# An antibody Fv against a salmonid F5/8 type C domain

A lysine stands on one strand of the target, where it meets both a phenylalanine ring and an aspartate of the starting antibody. Around it lie aromatic side chains and polar loops. The target is an F5/8 type C domain-containing protein from Salmonidae, possibly a single domain of it. The structures and binding effects described here may be plausible, but all are computed and none is measured.

Target sequence: MFLLLSRCAWLSKFQDNSQWIQIDLQDVGVVSGILTQGRCDADEWLTKYSVQYRTDQNLNWIYYKDQTGNNRVFYGNSDRSSSVQNLLRPPIVARYVRLLPLGWHTRIALRMELLMCMSKCT

Starting Fv: VH: QVKLQQSGAEFVKAGASVKLSCKTSGYDFNHLTIHWVKQSPGQGLEWIGEIFAYDDDINYNQKFKGKATLTVDKSSSTAYMHLNSLTSEDSAVYYCTSRAGKLPSWGQGTTVTVSS VL: DIELTQSPLSLPVSLGDQASISCTSSQSFLYSNGNTYLHWYLQKPGQSPKLLIYTVSNRYSGVPDRFSGSGSGTDFTLKISRVEAADLGIYFCSQSYDRVITFGGGTKLEIK

A model of the two together, with the target as the first chain:
Amino acid sequence: MFLLLSRCAWLSKFQDNSQWIQIDLQDVGVVSGILTQGRCDADEWLTKYSVQYRTDQNLNWIYYKDQTGNNRVFYGNSDRSSSVQNLLRPPIVARYVRLLPLGWHTRIALRMELLMCMSKCT
Amino acid sequence: QVKLQQSGAEFVKAGASVKLSCKTSGYDFNHLTIHWVKQSPGQGLEWIGEIFAYDDDINYNQKFKGKATLTVDKSSSTAYMHLNSLTSEDSAVYYCTSRAGKLPSWGQGTTVTVSS
Amino acid sequence: DIELTQSPLSLPVSLGDQASISCTSSQSFLYSNGNTYLHWYLQKPGQSPKLLIYTVSNRYSGVPDRFSGSGSGTDFTLKISRVEAADLGIYFCSQSYDRVITFGGGTKLEIK
Repeated sequence: MFLLLSRCAWLSKFQDNSQWIQIDLQDVGVVSGILTQGRCDADEWLTKYSVQYRTDQNLNWIYYKDQTGNNRVFYGNSDRSSSVQNLLRPPIVARYVRLLPLGWHTRIALRMELLMCMSKCT
Repeated sequence: QVKLQQSGAEFVKAGASVKLSCKTSGYDFNHLTIHWVKQSPGQGLEWIGEIFAYDDDINYNQKFKGKATLTVDKSSSTAYMHLNSLTSEDSAVYYCTSRAGKLPSWGQGTTVTVSS
Repeated sequence: DIELTQSPLSLPVSLGDQASISCTSSQSFLYSNGNTYLHWYLQKPGQSPKLLIYTVSNRYSGVPDRFSGSGSGTDFTLKISRVEAADLGIYFCSQSYDRVITFGGGTKLEIK
């Protein structure tokens, strides 16, 4: 996937389910949540996504699961400016986190941050 | 690449109902949005609606509200479209389509023929 | 509702010709913050439709560069610089603003 940066968002090159954004945290950490916003200069945002993670680049990606064992779908933004928080319950242990778009308004566009545990999250 | 396999041709009487199926493979069904499209003889394509398989989030073309009902069965990775109160205007080829890569995948189409 | 009108309905060509297909919208798309969600599909005989061009002018992955899209406002055009046998079929324009999709009536590209 080729990612385009604009002044107001991280953008995907194509609008399909094969796109992803990957964050390398540099070290293994505990991720407790994800924050997203839409594109600030256009009515474009991510509405649905799934999450993959791993602790080492030599390992297979692990999907974050829902209670039924399905690959969980997180609900993202519904406008270009509001921040939407999705908490990971339970938190994940990861160095690499990958966000996989599943639904969007107009174009895959987001600003994102990972929430890290600074102390015990459990 | 997602593959979409549609059910076979339907020959039905006016006033009856039909349920068309669209079986998917090659991708996580719970992450798919399945669209349905009508192609009437000698006419263009009409979008009927979409359903997101994870949560049954549905959006219909207003023209088809009351005519079409979209559902999914997660255990069989299959989407369904129910058409009620059939008339000759419902005679068409019906496609399902979804995107699980750079190119959208389309089913082969199901022909519905409504006799008066 | 947005209506899309295509012309011509039939476009006979010889192989190697340039072809031009028009799509006219009943409403302008300029309102949508510079994003115009007009797309082009090709349906070959006996096959389902396949995406060619998205958002007016962007070729979908694997689409040859002899296909080009242009336009703004209400008027949009698909051009094929040198028609090949694989290009024959029915071309549809479509719009996909805010989860609603509409299609044009189609243009059949066929041999003279």

Antibody residues carry H: for the heavy chain or L: for the light chain, and residues without a prefix belong to the target. Numbering is sequential along each chain and follows no antibody scheme. Each variant is built on, and compared with, the best design so far, called the baseline.

## The loops around Asn71 and Asn17

The first variant combines H:Asp28 to Ser with L:Tyr37 to Ser. The aspartate, in CDR-H1, hydrogen-bonds to Asn71, while the CDR-L1 tyrosine only grazes Thr106. Predicted affinity falls, and the model finds no reliable placement for the antibody. Serine may be too short to reach Asn71, but the two substitutions cannot be judged separately.

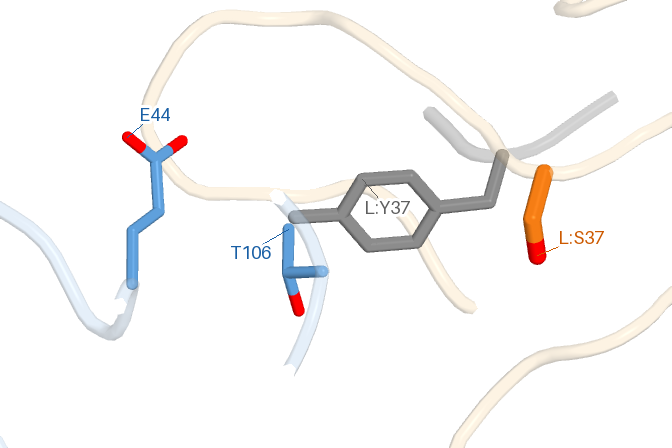
L:Tyr37 to Ser near Glu44 and Thr106, with the old side chain gray, the new one orange and target residues blue. Dashes in these pictures mark polar contacts in a single prediction; the text counts only contacts that most of the models share.

In CDR-H3, H:Ala100 to Leu enlarges a residue that just brushes Asn17. The substitution is predicted to be damaging. Its contacts are uncertain, though a branched, greasy side chain may fit poorly against this polar loop.

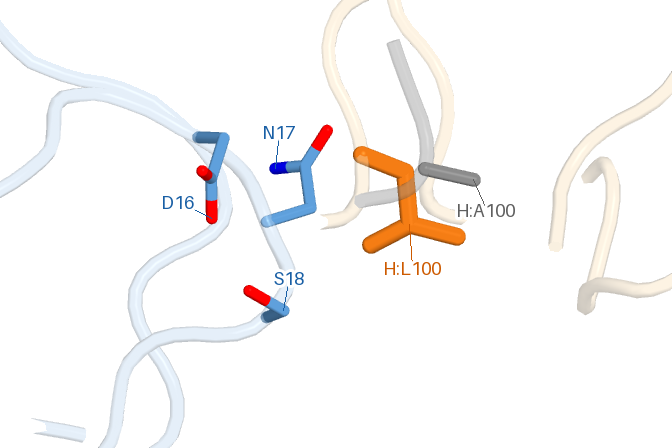
H:Ala100 to Leu beside Asp16, Asn17 and Ser18.

## CDR-H2 at Asp66 and Val73

H:Tyr54 to Trp replaces a ring that lies against Arg72 and Val73 and hydrogen-bonds to Asp66. This variant is less likely to bind, by the model, and has no dependable pose. Tryptophan stays aromatic, but it is bulkier and lacks the hydroxyl, so it probably cannot reproduce the tyrosine's fit.

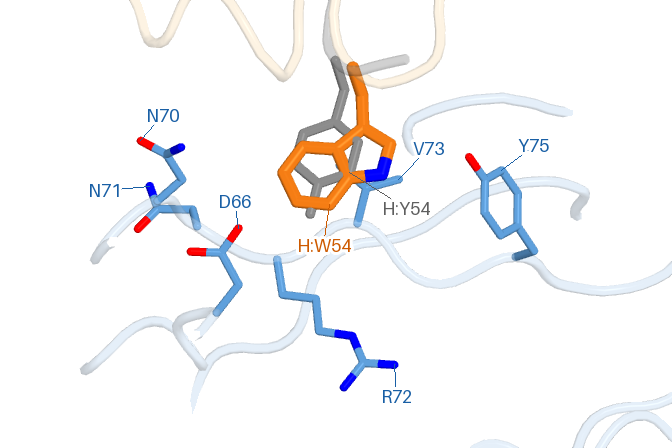
H:Tyr54 to Trp among Asp66, Arg72 and Val73.

H:Tyr54 to Gly removes that side chain altogether, alongside L:Tyr60 to Gln at a CDR-L2 position with no lasting target contact. The pair is predicted to destabilize the complex severely, and no clear binding mode emerges. Losing the ring over Val73 is the likelier cause, although the light-chain change may contribute.

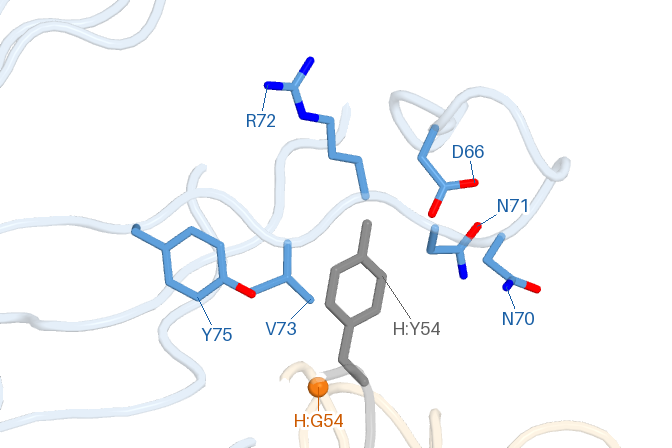
H:Tyr54 to Gly, laid onto the earlier design's pose, with Asp66, Arg72 and Val73.

## The heavy chain at Asp16 and Tyr63

H:Lys102 to Met alters a CDR-H3 residue that rests against Phe14 and Asp16 and makes a backbone hydrogen bond to Asp16. The variant is predicted to bind more weakly. With its pose unresolved, the contacts offer no explanation. Methionine keeps a long, flexible chain and drops the charge, but no salt bridge is modelled for this lysine.

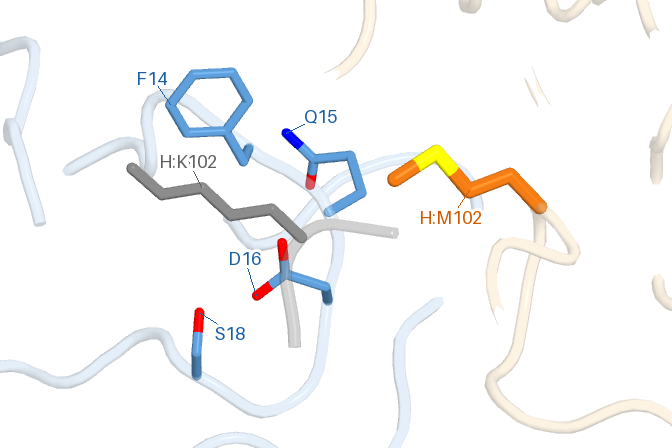
H:Lys102 to Met, laid onto the earlier design's pose, near Phe14 and Asp16.

H:His31 to Tyr comes next, together with H:Lys102 to Val. The CDR-H1 histidine nestles among Tyr63, Asn71 and Leu102 and hydrogen-bonds to the Asn71 backbone, while the lysine meets Phe14 and Asp16 as before. Predicted affinity falls, and the docking becomes uncertain. Tyrosine may be too long for the histidine's niche, but either substitution could be responsible.

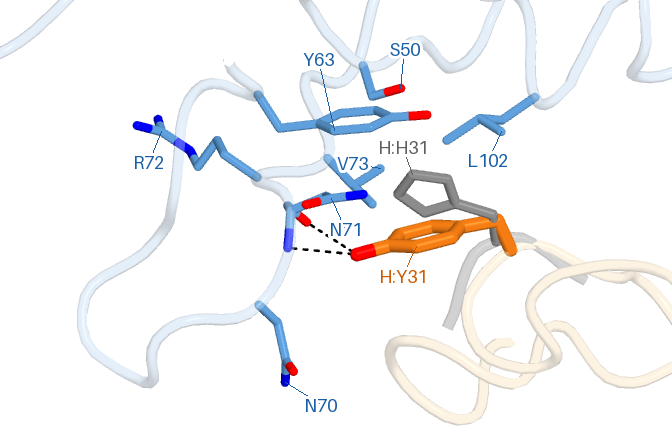
H:His31 to Tyr beside Tyr63, Asn71 and Leu102.

## CDR-L1 at the edge of the site

L:Asn33 to Arg lengthens a residue that has no steady contact with the target. The substitution is predicted to be advantageous, and the variant becomes the baseline. The arginine reaches Ala42, although it also approaches the like-charged Arg80, and H:Arg99 loses a backbone hydrogen bond to Asn17. The added packing, and perhaps the nearby acidic Asp41 and Asp43, may outweigh these costs.

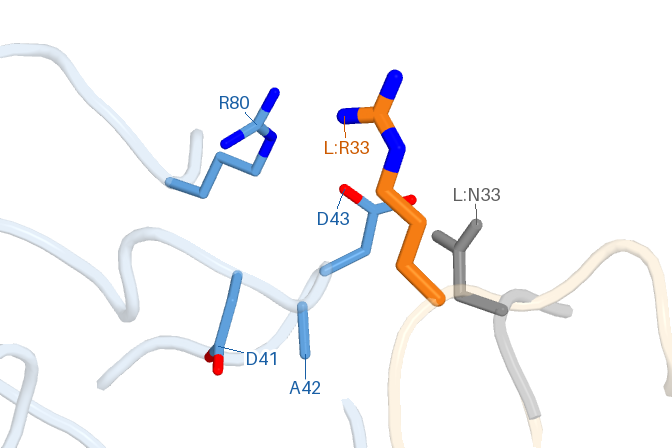
L:Asn33 to Arg with Asp41, Ala42, Asp43 and Arg80.

## Across the heavy-chain loops

With L:Arg33 carried forward, H:His31 to Val is tested alone. In this baseline the histidine keeps its contacts with Tyr63, Asn71 and Leu102 and adds a backbone hydrogen bond to Asn17. Predicted affinity falls sharply, leaving no trustworthy pose. Valine has neither a flat ring nor a polar nitrogen, which suggests that the niche needs the histidine's combination of shape and hydrogen bonding.

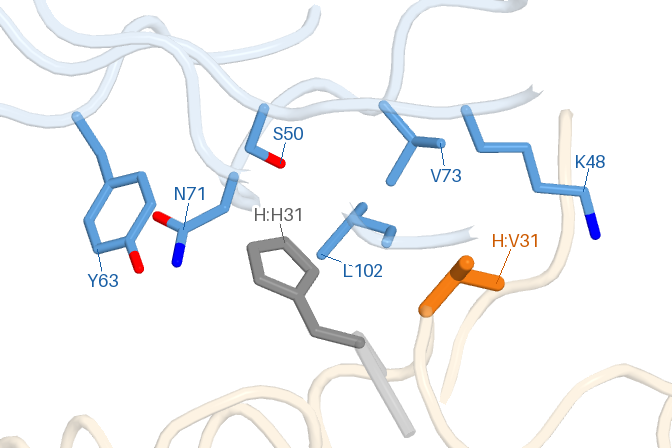
H:His31 to Val among Tyr63, Asn71 and Leu102.

H:Gly101 to Asp and H:Lys102 to Ile change neighbours that now only skim Asp16 and Ser18. The variant is much less likely to bind, by the model, which cannot place it with confidence. A new carboxylate could repel Asp16, and replacing glycine could strain the loop, but neither substitution is isolated here.

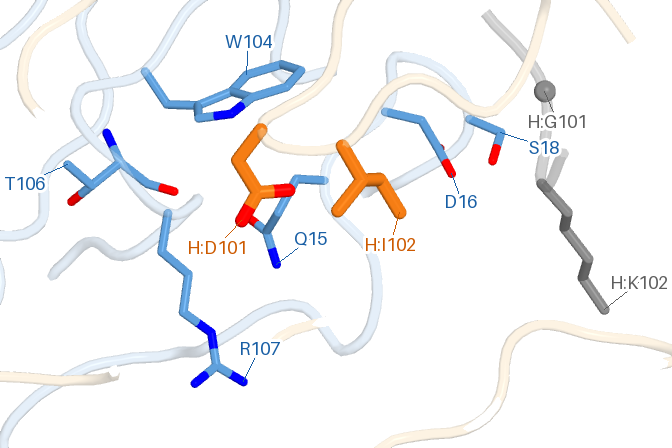
H:Gly101 to Asp and H:Lys102 to Ile, laid onto the earlier design's pose, near Asp16 and Ser18.

H:Tyr54 to Arg revisits the tyrosine that bonds to Asp66 and covers Val73. It is predicted to be highly damaging, and no settled complex results. Arginine could in principle pair with Asp66, yet a nearby opposite charge seems a poor replacement for a well-fitted ring, especially with Arg72 and Lys48 in the vicinity.

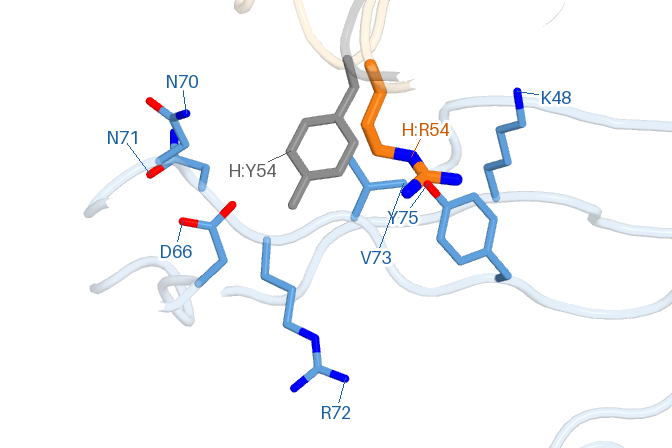
H:Tyr54 to Arg, laid onto the earlier design's pose, with Lys48, Asp66, Arg72 and Val73.

H:Gly101 to Lys adds a long cationic side chain where the glycine makes only glancing contact with Asp16 and Ser18. The variant is predicted to bind more weakly. The lysine makes the same faint contacts and gains no salt bridge, so the interface does not explain the loss. Since variants with either charge here fall behind, the loop may depend on glycine's backbone freedom.

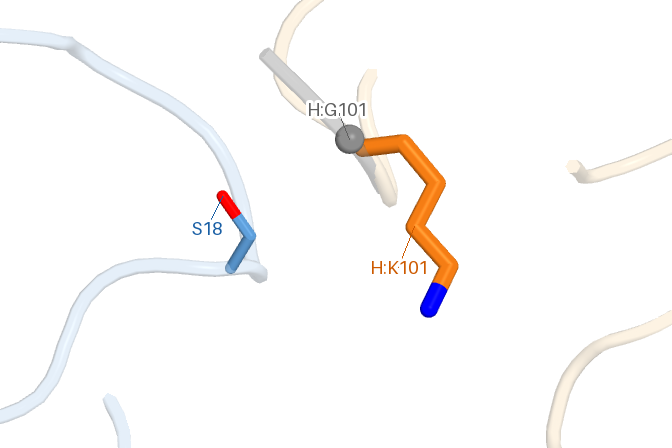
H:Gly101 to Lys next to Ser18.

## Around Glu44, Thr106 and Leu102

L:Tyr37 to Asn shortens a residue that, in the current baseline, lies against both Glu44 and Thr106 and hydrogen-bonds to each. The substitution is predicted to be tolerated, without a gain, and is not kept. Asparagine still touches Thr106, but the hydrogen bonds disappear, as does the contact of L:Tyr97 with Thr106. These interactions apparently contribute little on balance.

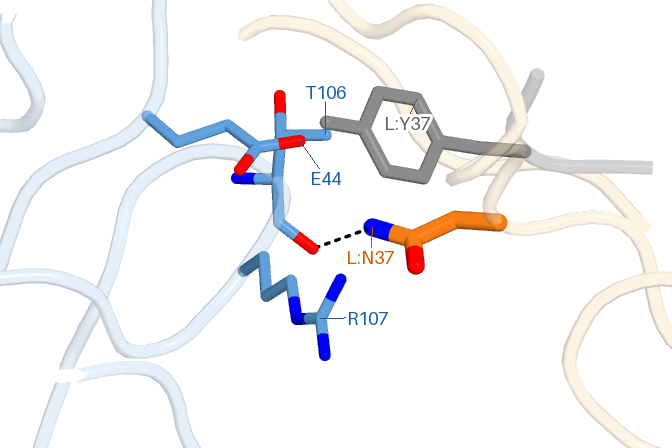
L:Tyr37 to Asn beside Glu44 and Thr106.

H:His31 to Gln is paired with H:Ala100 to Ser. The histidine occupies its niche by Tyr63, Asn71 and Leu102, and the alanine lightly touches Asn17 and Ser18. The combination is predicted to destabilize the complex greatly, and its geometry is unresolved. Glutamine can hydrogen-bond but has no ring, which would fit a need for both features, though the serine may share the blame.

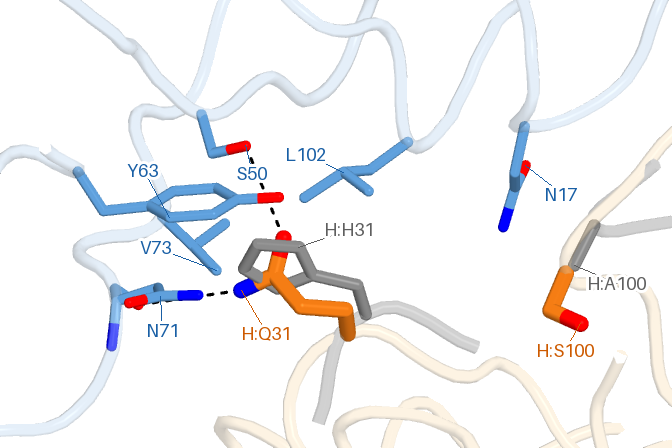
H:His31 to Gln and H:Ala100 to Ser, with Asn17, Tyr63, Asn71 and Leu102.

L:Asn35 to Asp accompanies L:Asp98 to Ser. The CDR-L1 asparagine hydrogen-bonds to Glu44, and the CDR-L3 aspartate leans on His105. Predicted affinity falls steeply, with no credible pose. Swapping an amide donor for a carboxylate next to Glu44 probably turns attraction into repulsion, although a lost His105 contact could also matter.

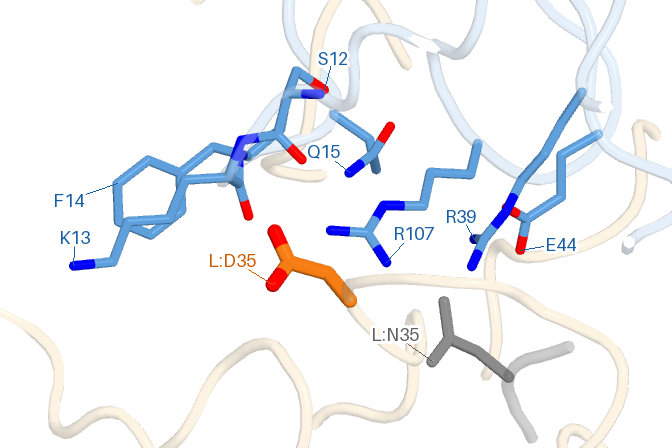
L:Asn35 to Asp, laid onto the earlier design's pose, near Arg39, Glu44 and Arg107.

H:Thr33 to Arg extends a CDR-H1 residue that scarcely reaches Leu102. Predicted affinity is about unchanged, so the baseline stays. The arginine hydrogen-bonds to the Leu102 backbone but sits close to the positive Lys48, and the antibody shifts. H:Tyr54 gains contact with Tyr75, H:Asp55 with Lys48 and H:Arg99 with Phe14, while H:Phe52 leaves Val73 and H:Tyr54 loses its bond to Asp66. The gains and losses appear to cancel.

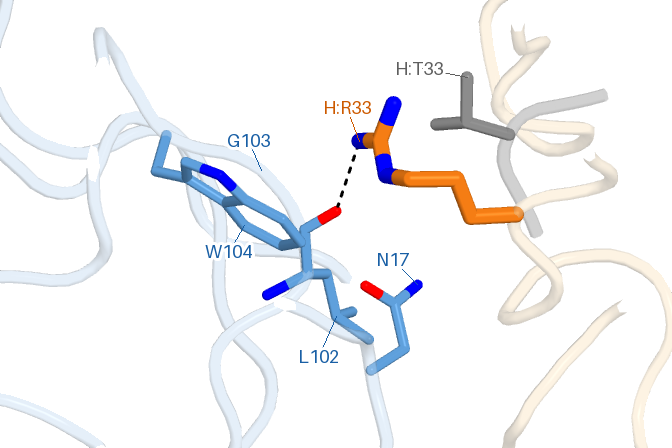
H:Thr33 to Arg with Asn17, Leu102 and Trp104.

## CDR-H3 and CDR-L3

H:Lys102 to Ile returns, this time with L:Ser96 to His. The lysine is in slight contact with Asp16 and Ser18, and the serine with Thr106. This variant is predicted to bind much more tightly and becomes the baseline. The isoleucine sits against Asp16, while the histidine has no steady target contact. The pose shifts, bringing H:Arg99 against Asn17 and L:Thr55 against Phe14, and H:Ala100 gains a backbone hydrogen bond to Asn17.

The benefit may come from reseating the antibody on the loop from Phe14 to Asn17, but neither substitution can take the credit alone. The same isoleucine does poorly with H:Asp101, so its context matters.

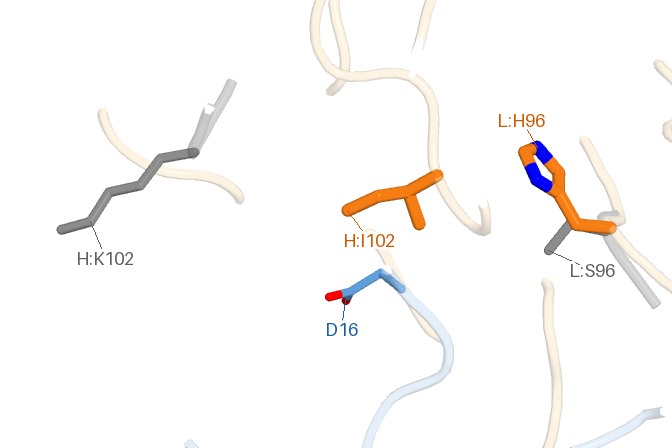
H:Lys102 to Ile and L:Ser96 to His, with the old binder laid onto the new pose and Asp16 shown.

## The complex as a whole

The best design carries L:Asn33 to Arg, H:Lys102 to Ile and L:Ser96 to His. It is predicted to bind far more tightly than the start, and its interface is modelled with confidence.

Final Fv: VH: QVKLQQSGAEFVKAGASVKLSCKTSGYDFNHLTIHWVKQSPGQGLEWIGEIFAYDDDINYNQKFKGKATLTVDKSSSTAYMHLNSLTSEDSAVYYCTSRAGILPSWGQGTTVTVSS VL: DIELTQSPLSLPVSLGDQASISCTSSQSFLYSRGNTYLHWYLQKPGQSPKLLIYTVSNRYSGVPDRFSGSGSGTDFTLKISRVEAADLGIYFCSQHYDRVITFGGGTKLEIK

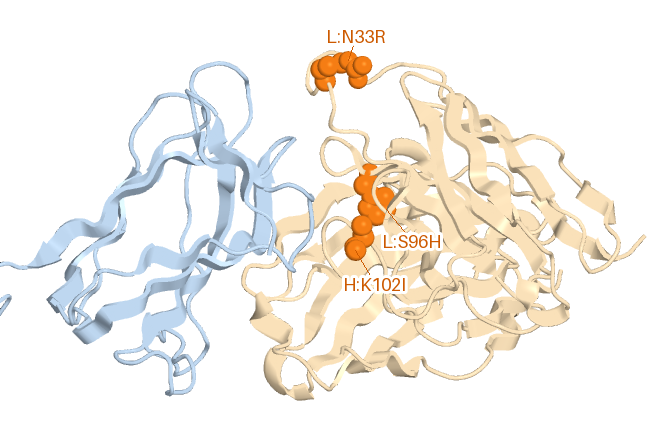
The final complex, with the target pale blue, the binder pale orange and side chains that differ from the start as orange spheres.

## What this target wants

The predictions favor keeping the heavy-chain core. H:His31 supplies a compact polar ring against Tyr63 and Leu102 and bonds to the Asn71 backbone, while H:Tyr54 covers Val73 and reaches Asp66. Every variant that replaces either has lower predicted affinity. Around them, H:Phe52 lies over Lys48, Val73 and Leu102, H:Asp55 and H:Asp57 form salt bridges with Lys48, and H:Asp28 bonds to Asn71. None of these four is tested alone.

At the loop from Phe14 to Asn17, the model prefers a small H:Ala100, a flexible H:Gly101, and H:Ile102 in company with L:His96. L:Tyr54, L:Thr55 and L:Asn58 gather around Phe14. The light-chain edge offers some freedom: L:Tyr37 tolerates asparagine, and L:Arg33 is predicted to help, although its Ala42 contact does not persist in the final pose.

The predictions argue against added bulk at H:Ala100 or H:Gly101 and, less certainly, against new acidic residues facing Asp16 or Glu44. They also give little reason to add a cation simply because a target carboxylate is nearby.